Substitutions in a minibinder against a YlbF family regulator

The target is a YlbF family regulator from Planctomycetota: MDDIVALAERLGKAIAASPQAAKLNAARKALEAEAETAQLLKDYNAQARKIAQLEDQQKPVEVQDKHKLEELHNRLAASQTFKSFTIAQVEYVDLMRKVNQAISRNIGEADRTRQPPAPA

The starting design is an 86-residue minibinder: STPGERRARKRRINQLVKELLQAQVGRELAPDGFFKRLRELRESGASEEAIAELRARHETAMVQYDELIEKLARPLAAEVKAEDAD

Backbone model:
């Protein structure tokens, strides 16, 4: 048990030291430092939550609500800082997926994705 | 590349960013919805089998969100790299 936990701590430290973690941390700081883009992201998330709540309540989503989300999306898509942050997030999630697959593969859960092994 | 090809690339990037944001928000909200629904089942006296089914569906949804996010991220990264090189 202690040996397994020690290995998990080493893995956590390796993940924290990875290029993916560093890139994500830097991109997050850059996004937070760009006030206009940071506010756009907050507004987008708030508008998306509003629309999701209306749909959950089976209430109509107004045309104005959809237009506001599209406008926020277009402004975010124009930001290189937001694009870089998005890519960094996805690269980090991909790292974590690979880590989880390696763990699952070795404890008998490798077939969850149903991907065939590559031929030799 | 031509101006038409650059416009097409920008449209593809915008669509991928929109889909990725939607998937990320869905993933972010899913735990709140799960815990709200779990509380409702417990207050109604739902069986342990109903609670286990809810938990299994939540776990499956989280995997599906992660898979969708990764599926969208690869072409987005490729398109952004190509745009930067152009």
């Amino acid at each position: 048990m202690d040996d397994i936990v020690a290995l998990a701590e080493r893995l956590g430290k390796a993940i924290a030291a990875s290029p993916q973690a560093a890139k994500l941390n830097a991109a997050r700081k850059a996004l937070e430092a760009e006030a206009e883009t940071a506010q756009l992201l907050k507004d987008y998330n708030a508008q998306a939550r509003k629309i999701a709540q209306l749909e959950d309540q089976q209430k109509p989503v107004e045309v104005q609500d959809k237009h506001k989300l599209e406008e926020l999306h277009n402004r975010l898509a124009a930001s290189q800082t937001f694009k870089s942050f998005t890519i960094a997030q996805v690269e980090y999630v991909d790292l974590m997926r690979k880590v989880n697959q390696a763990i699952s593969r070795n404890i008998g859960e490798a077939d969850r994705t149903r991907q065939p092994p590559a031929p030799a | 590349s031509t101006p038409g090809e650059r416009r097409a690339r920008k449209r593809r990037i915008n669509q991928l960013v929109k889909e990725l944001l939607q998937a990320q928000v869905g993933r972010e909200l899913a735990p709140d919805g799960f815990f709200k629904r779990l509380r409702e089942l417990r207050e109604s006296g739902a069986s342990e089998e109903a609670i286990a089914e809810l938990r299994a569906r939540h776990e499956t949804a989280m995997v599906q969100y992660d898979e969708l996010i990764e599926k969208l991220a690869r072409p987005l990264a490729a398109e952004v790299k190509a745009e930067d090189a152009d």

Every structure and every effect on binding described here comes from computation, and none has been measured.

In round 1, E28->D is introduced into the starting design and produces no net change in predicted binding. E28, on the binder's first helix, forms a salt bridge with the target's R49. Aspartate keeps the negative charge on a side chain one carbon shorter, but the variant cannot be placed reliably on the target, so it is unclear whether the bridge survives. The starting design is kept.

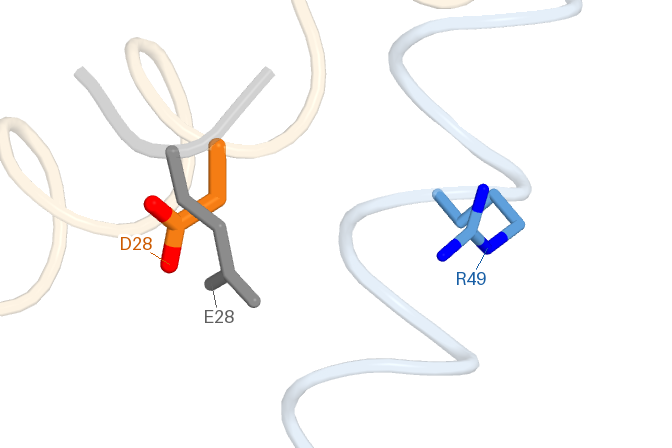
E28->D beside the target's R49, with the old side chain in gray, the new one in orange and target residues in blue. Throughout, dashed lines are the polar contacts of just the one model drawn; the discussion ignores those that don't recur across predictions.

For round 2, I'd call Q22->H neutral for predicted binding. Q22, also on the first helix, only grazes the target's Y44, and histidine brushes both Y44 and H73. Elsewhere, the binder's K18 gains hydrogen bonds with the target's H73 and N74, and its L29 settles against the target's A48, while its E70 stops packing against the target's R97. These changes may offset one another. Q22 stays.

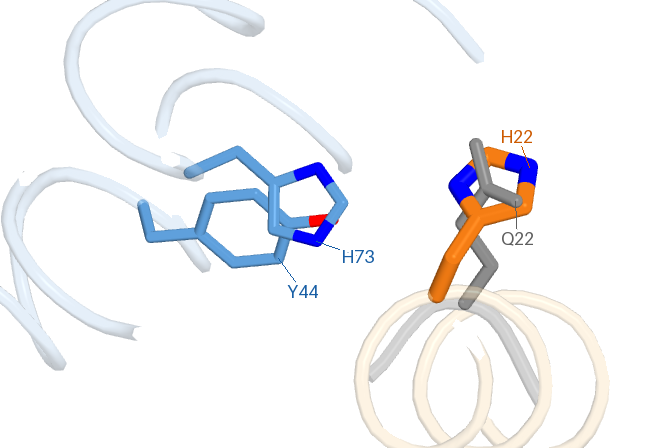
Q22->H with the target's Y44 and H73.

The L76->G variant of round 3 probably binds the target worse, according to the prediction. L76, on the binder's second helix, makes only glancing contact with the target's T86, and the glycine variant has no dependable pose. So light a contact hardly explains the loss. Glycine removes the side chain and tends to destabilize helices, so the cost may lie in the binder's own structure. Leucine is retained.

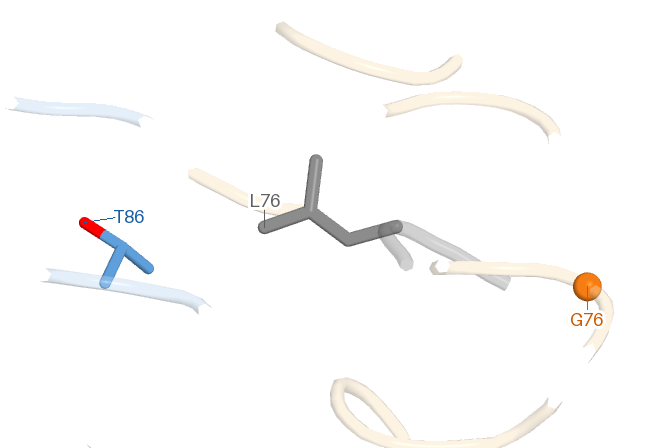
L76->G near the target's T86, with the variant laid onto the earlier design's pose.

Round 4 tries E83->Q, and predicted binding stays put. The binder's E83, on the second helix, forms a salt bridge with the target's K83. Glutamine has nearly the same shape but no charge, and its contacts are uncertain because the variant's position is unresolved. The tie suggests that this charge pair contributes little to the starting design, which remains the best design so far.

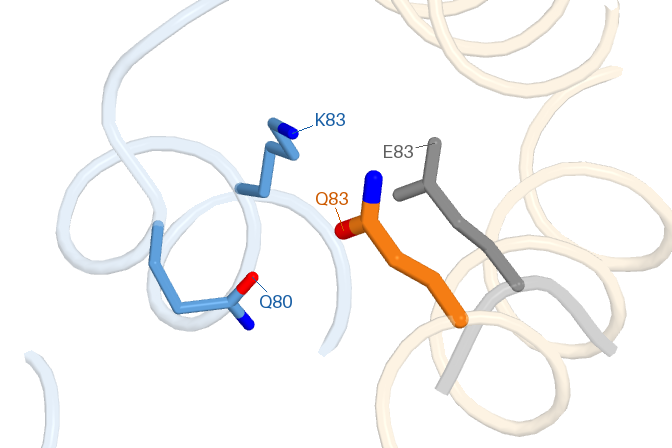
E83->Q with the target's Q80 and K83.

Benchmarked against the best design so far, the V17->Q variant of round 5 ranks about equally for predicted binding. The binder's V17 rests against the target's F82, a nonpolar contact made from the first helix. The longer, polar glutamine gives this up and lightly touches the target's H73, K83 and T86. Those touches may make up for the lost packing, but they bring no advantage, and V17 stays.

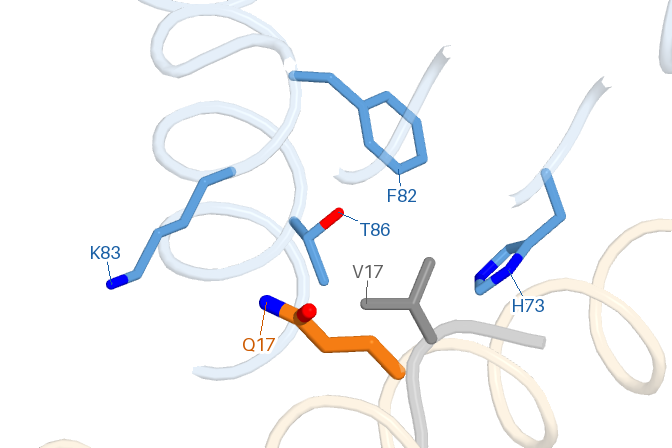
V17->Q among the target's H73, F82, K83 and T86.

Introduced into the best design so far in round 6, E28->R produces a gain in predicted binding. The binder loses its salt bridge with the target's R49, and the arginine instead forms a hydrogen bond with the target's N45. The binder's K18 also gains a backbone hydrogen bond with the target's H73. The new arginine sits close to R49, which should be repulsive, so charge pairing does not explain the result. The new hydrogen bonds may outweigh that cost. R28 is carried forward.

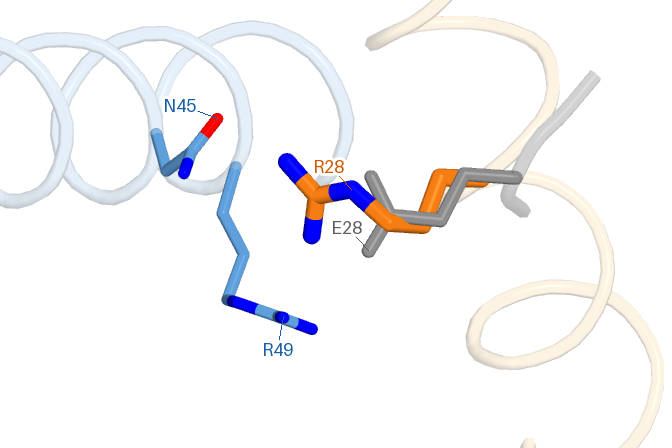
E28->R with the target's N45 and R49.

I'd call R28->F, in round 7, a loser for predicted binding. Phenylalanine removes the positive charge near the target's R49, but its ring cannot donate the hydrogen bond that arginine makes to the target's N45. The variant finds no clear placement. A plausible reading is that a long hydrogen-bond donor suits this polar patch better than a nonpolar ring does. R28 is kept.

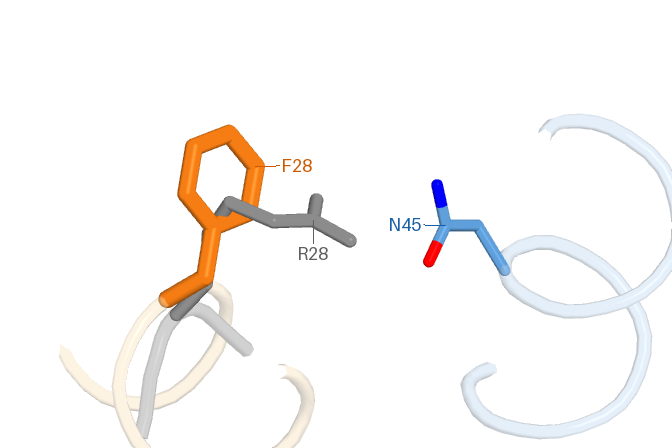
R28->F near the target's N45, with the variant laid onto the earlier design's pose.

In round 8, the R37->K variant is predicted to bind the target about equally well. R37, on the binder's first helix, has no consistent contact with the target, whereas lysine forms a salt bridge with the target's D56. Exposed charge pairs compete with water and often add little, which may be why the extra bridge makes no difference. The substitution is not adopted.

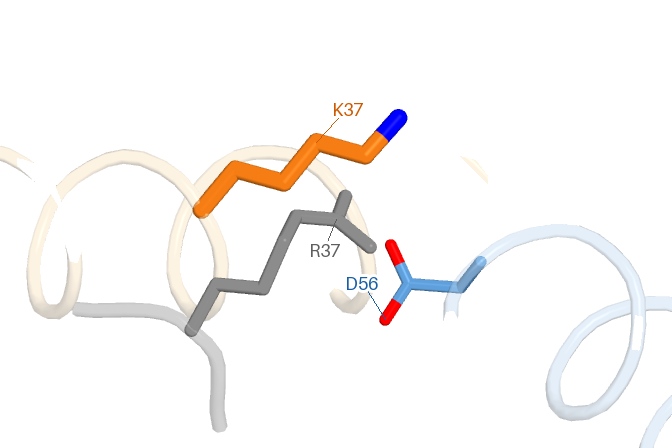
R37->K with the target's D56.

With V25->A in round 9, predicted binding goes down. In the best design so far, V25 on the first helix lies against the ring of the target's Y44. Alanine has two fewer carbons to offer that ring, and the variant's pose is uncertain. Since alanine is very comfortable in a helix, lost nonpolar packing is a likelier cause than a weakened fold. V25 stays.

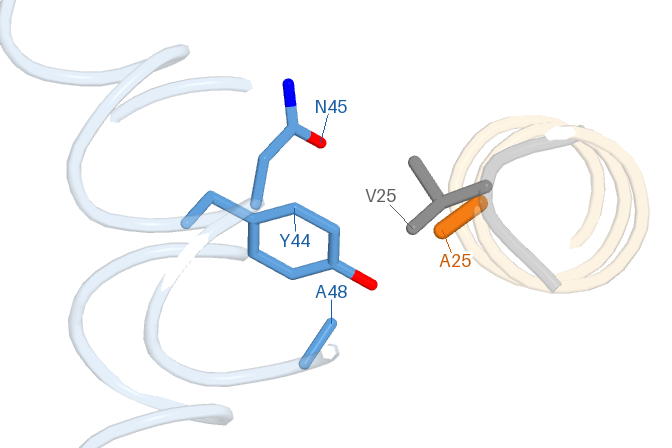
V25->A with the target's Y44, N45 and A48.

Set against the best design so far, the Q22->I variant of round 10 ranks far lower for predicted binding. The binder's Q22 only skims the target's Y44 and H73, and the isoleucine variant yields no trustworthy arrangement of the two chains. Such faint contacts do not account for so large a drop. Isoleucine is nonpolar and branches close to the backbone, and either property could be unwelcome at the rim of the interface. The substitution is dropped.

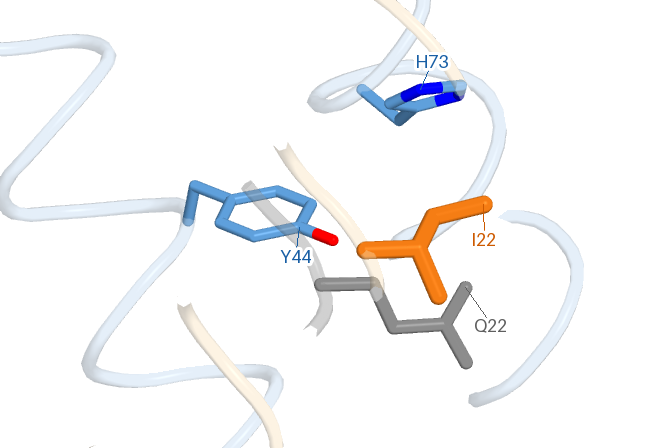
Q22->I with the target's Y44 and H73.

Round 11 introduces Q22->M, which produces a loss in predicted binding, though a smaller one than isoleucine does. Again, the light contacts with the target's Y44 and H73 give way to an unresolved pose. Methionine is unbranched and close to glutamine in size, so branching cannot be the whole story. With histidine tolerated earlier and both nonpolar residues disfavored, binder position 22 seems to prefer a polar side chain. Glutamine remains.

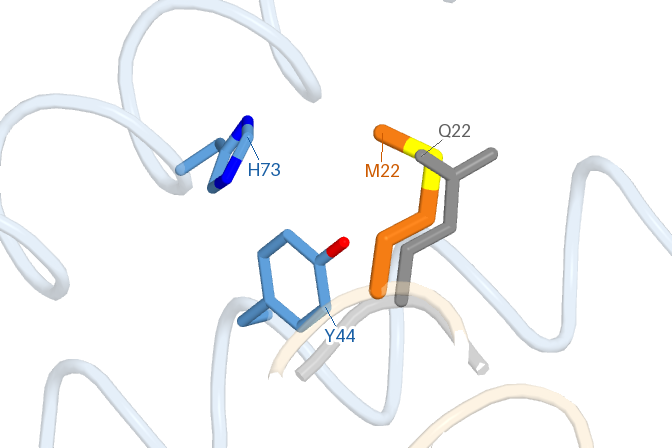
Q22->M with the target's Y44 and H73.

I'd call round 12's N14->Y neutral for predicted binding. In the best design so far, N14 on the first helix forms a hydrogen bond with the target's K83. Tyrosine instead bonds to the target's N74 and leans on the target's A77, while the binder's E83 takes up a salt bridge with K83. This looks like an even exchange of partners, and N14 is kept.

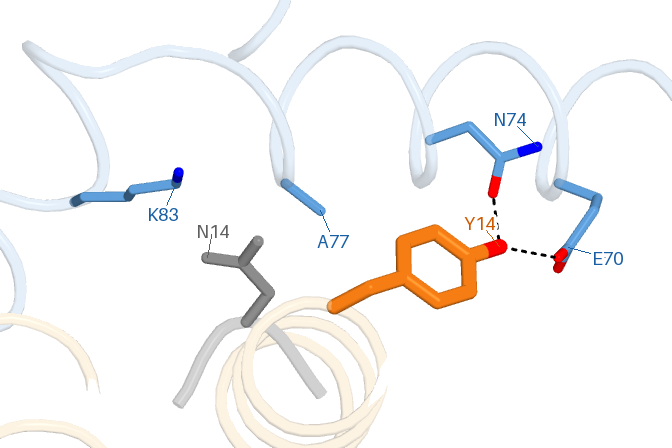
N14->Y with the target's E70, N74, A77 and K83.

The V17->T variant, in round 13, is expected to bind the target worse. Threonine has valine's shape but puts a hydroxyl in place of one methyl, at the position where the binder meets the target's F82. No reliable pose emerges. Polarity alone is not a sufficient explanation, because glutamine was tolerated here in the starting design. Perhaps the short threonine weakens the nonpolar contact without being able to reach other partners, as glutamine can. V17 stays.

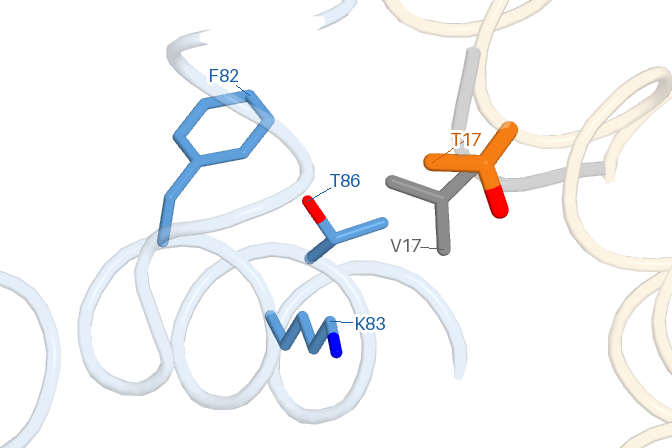
V17->T with the target's F82, K83 and T86.

Round 14 brings E70->V, and predicted binding goes down. The binder's E70, on the second helix, forms a salt bridge with the target's R97. Valine is short and uncharged, so it cannot make that bridge, and the variant's placement is in doubt. The lost charge pair is a likely cause, although valine's poorer fit in helices could also contribute. E70 is retained.

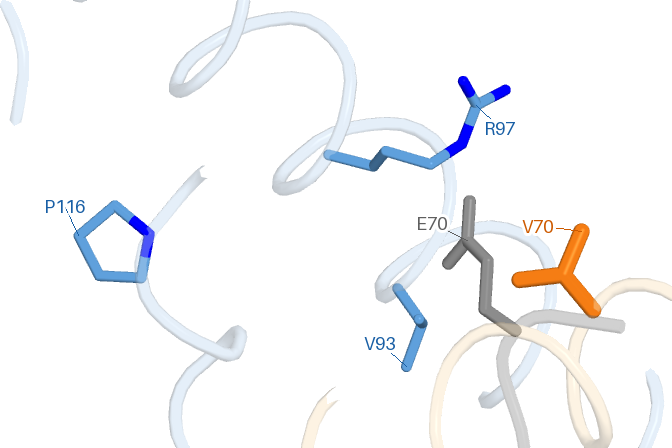
E70->V with the target's V93, R97 and P116.

Compared with the best design so far, the V80->Y variant of round 15 ranks higher for predicted binding. From the binder's second helix, V80 contacts only the target's I87, while tyrosine spreads across the target's K83, T86 and I87. The ring probably helps by covering more of their nonpolar surface, including the carbon stem of the lysine.

The binder also shifts on the target. Its N14 gains a hydrogen bond with the target's H73, and its I69 and A73 come to rest on the target's V93. In exchange, the binder's K18 loses its backbone hydrogen bond with H73, and its L21 leaves the target's F82. The gain may therefore reflect the new seating as well as the ring itself. Y80 is carried forward alongside R28.

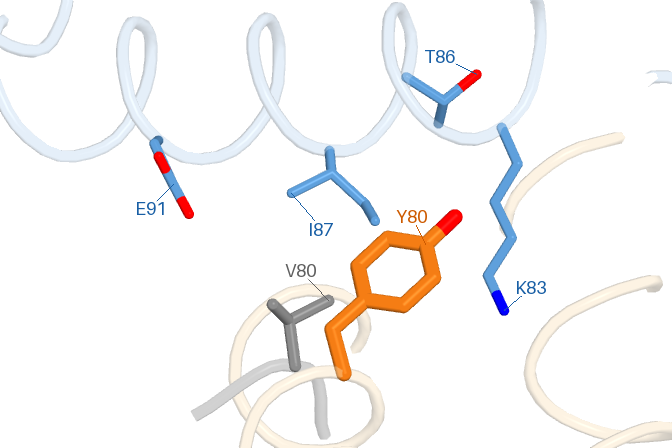
V80->Y with the target's K83, T86, I87 and E91.

Introduced into the best design so far in round 16, R74->Y produces a large gain in predicted binding. R74, on the binder's second helix, lies against the target's R97, bringing two positive charges together. Tyrosine keeps the contact with R97 without that repulsion and also covers the target's V90 and V93. Charge relief and added nonpolar packing probably both help, though this one substitution cannot separate them.

The pose moves again. The binder's V17 now meets the target's A77, its L21 meets the target's H73, and its L76 presses against the target's T86. The binder's N14, I69 and A73 lose their contacts with the target's H73, V93 and V90, respectively. Y74 is kept.

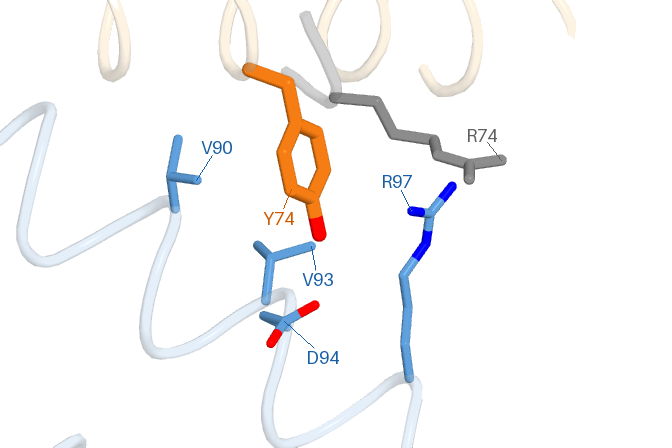
R74->Y with the target's V90, V93, D94 and R97.

The best design overall carries E28->R + V80->Y + R74->Y. It is predicted to bind far better than the starting design, and its interface is modelled with confidence.

Its sequence is: STPGERRARKRRINQLVKELLQAQVGRRLAPDGFFKRLRELRESGASEEAIAELRARHETAMVQYDELIEKLAYPLAAEYKAEDAD

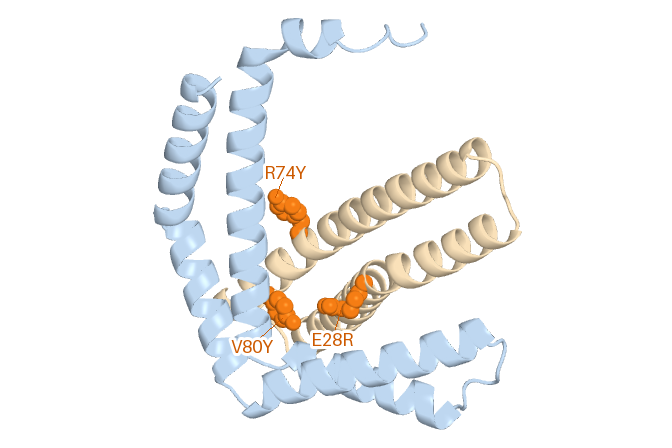
The whole final complex, with the target in pale blue, the binder in pale orange and the side chains that differ from the start as orange spheres.

The predictions favor a binder that covers two helical patches of this target with nonpolar or aromatic side chains. On the second helix, tyrosine suits binder position 74, over the target's V90, V93 and R97, and position 80, over the target's K83, T86 and I87, with the binder's L76 and A77 packing between them. On the first helix, the binder's V17, K18, L21 and V25 together cover the target's Y44, A48, H73, A77 and F82. Valine is favored over threonine at position 17 and over alanine at position 25.

Around this core, the predictions favor glutamate at binder position 70, facing the target's R97, and a polar residue at position 22. Arginine is the preferred residue among those tried at position 28, although it is not among the final model's main contacts. That model also pairs the binder's D32, K36 and K81 with the target's R49, D56 and E91, respectively, and the binder's E83 and D84 with the target's K83. Individual salt bridges are an uncertain guide, however, since adding one at position 37 or removing the charge at position 83 leaves predicted binding unchanged. The choices to avoid in the binder are isoleucine or methionine at 22, phenylalanine at 28, valine at 70, glycine at 76 and, probably, a positive charge at 74 beside the target's R97.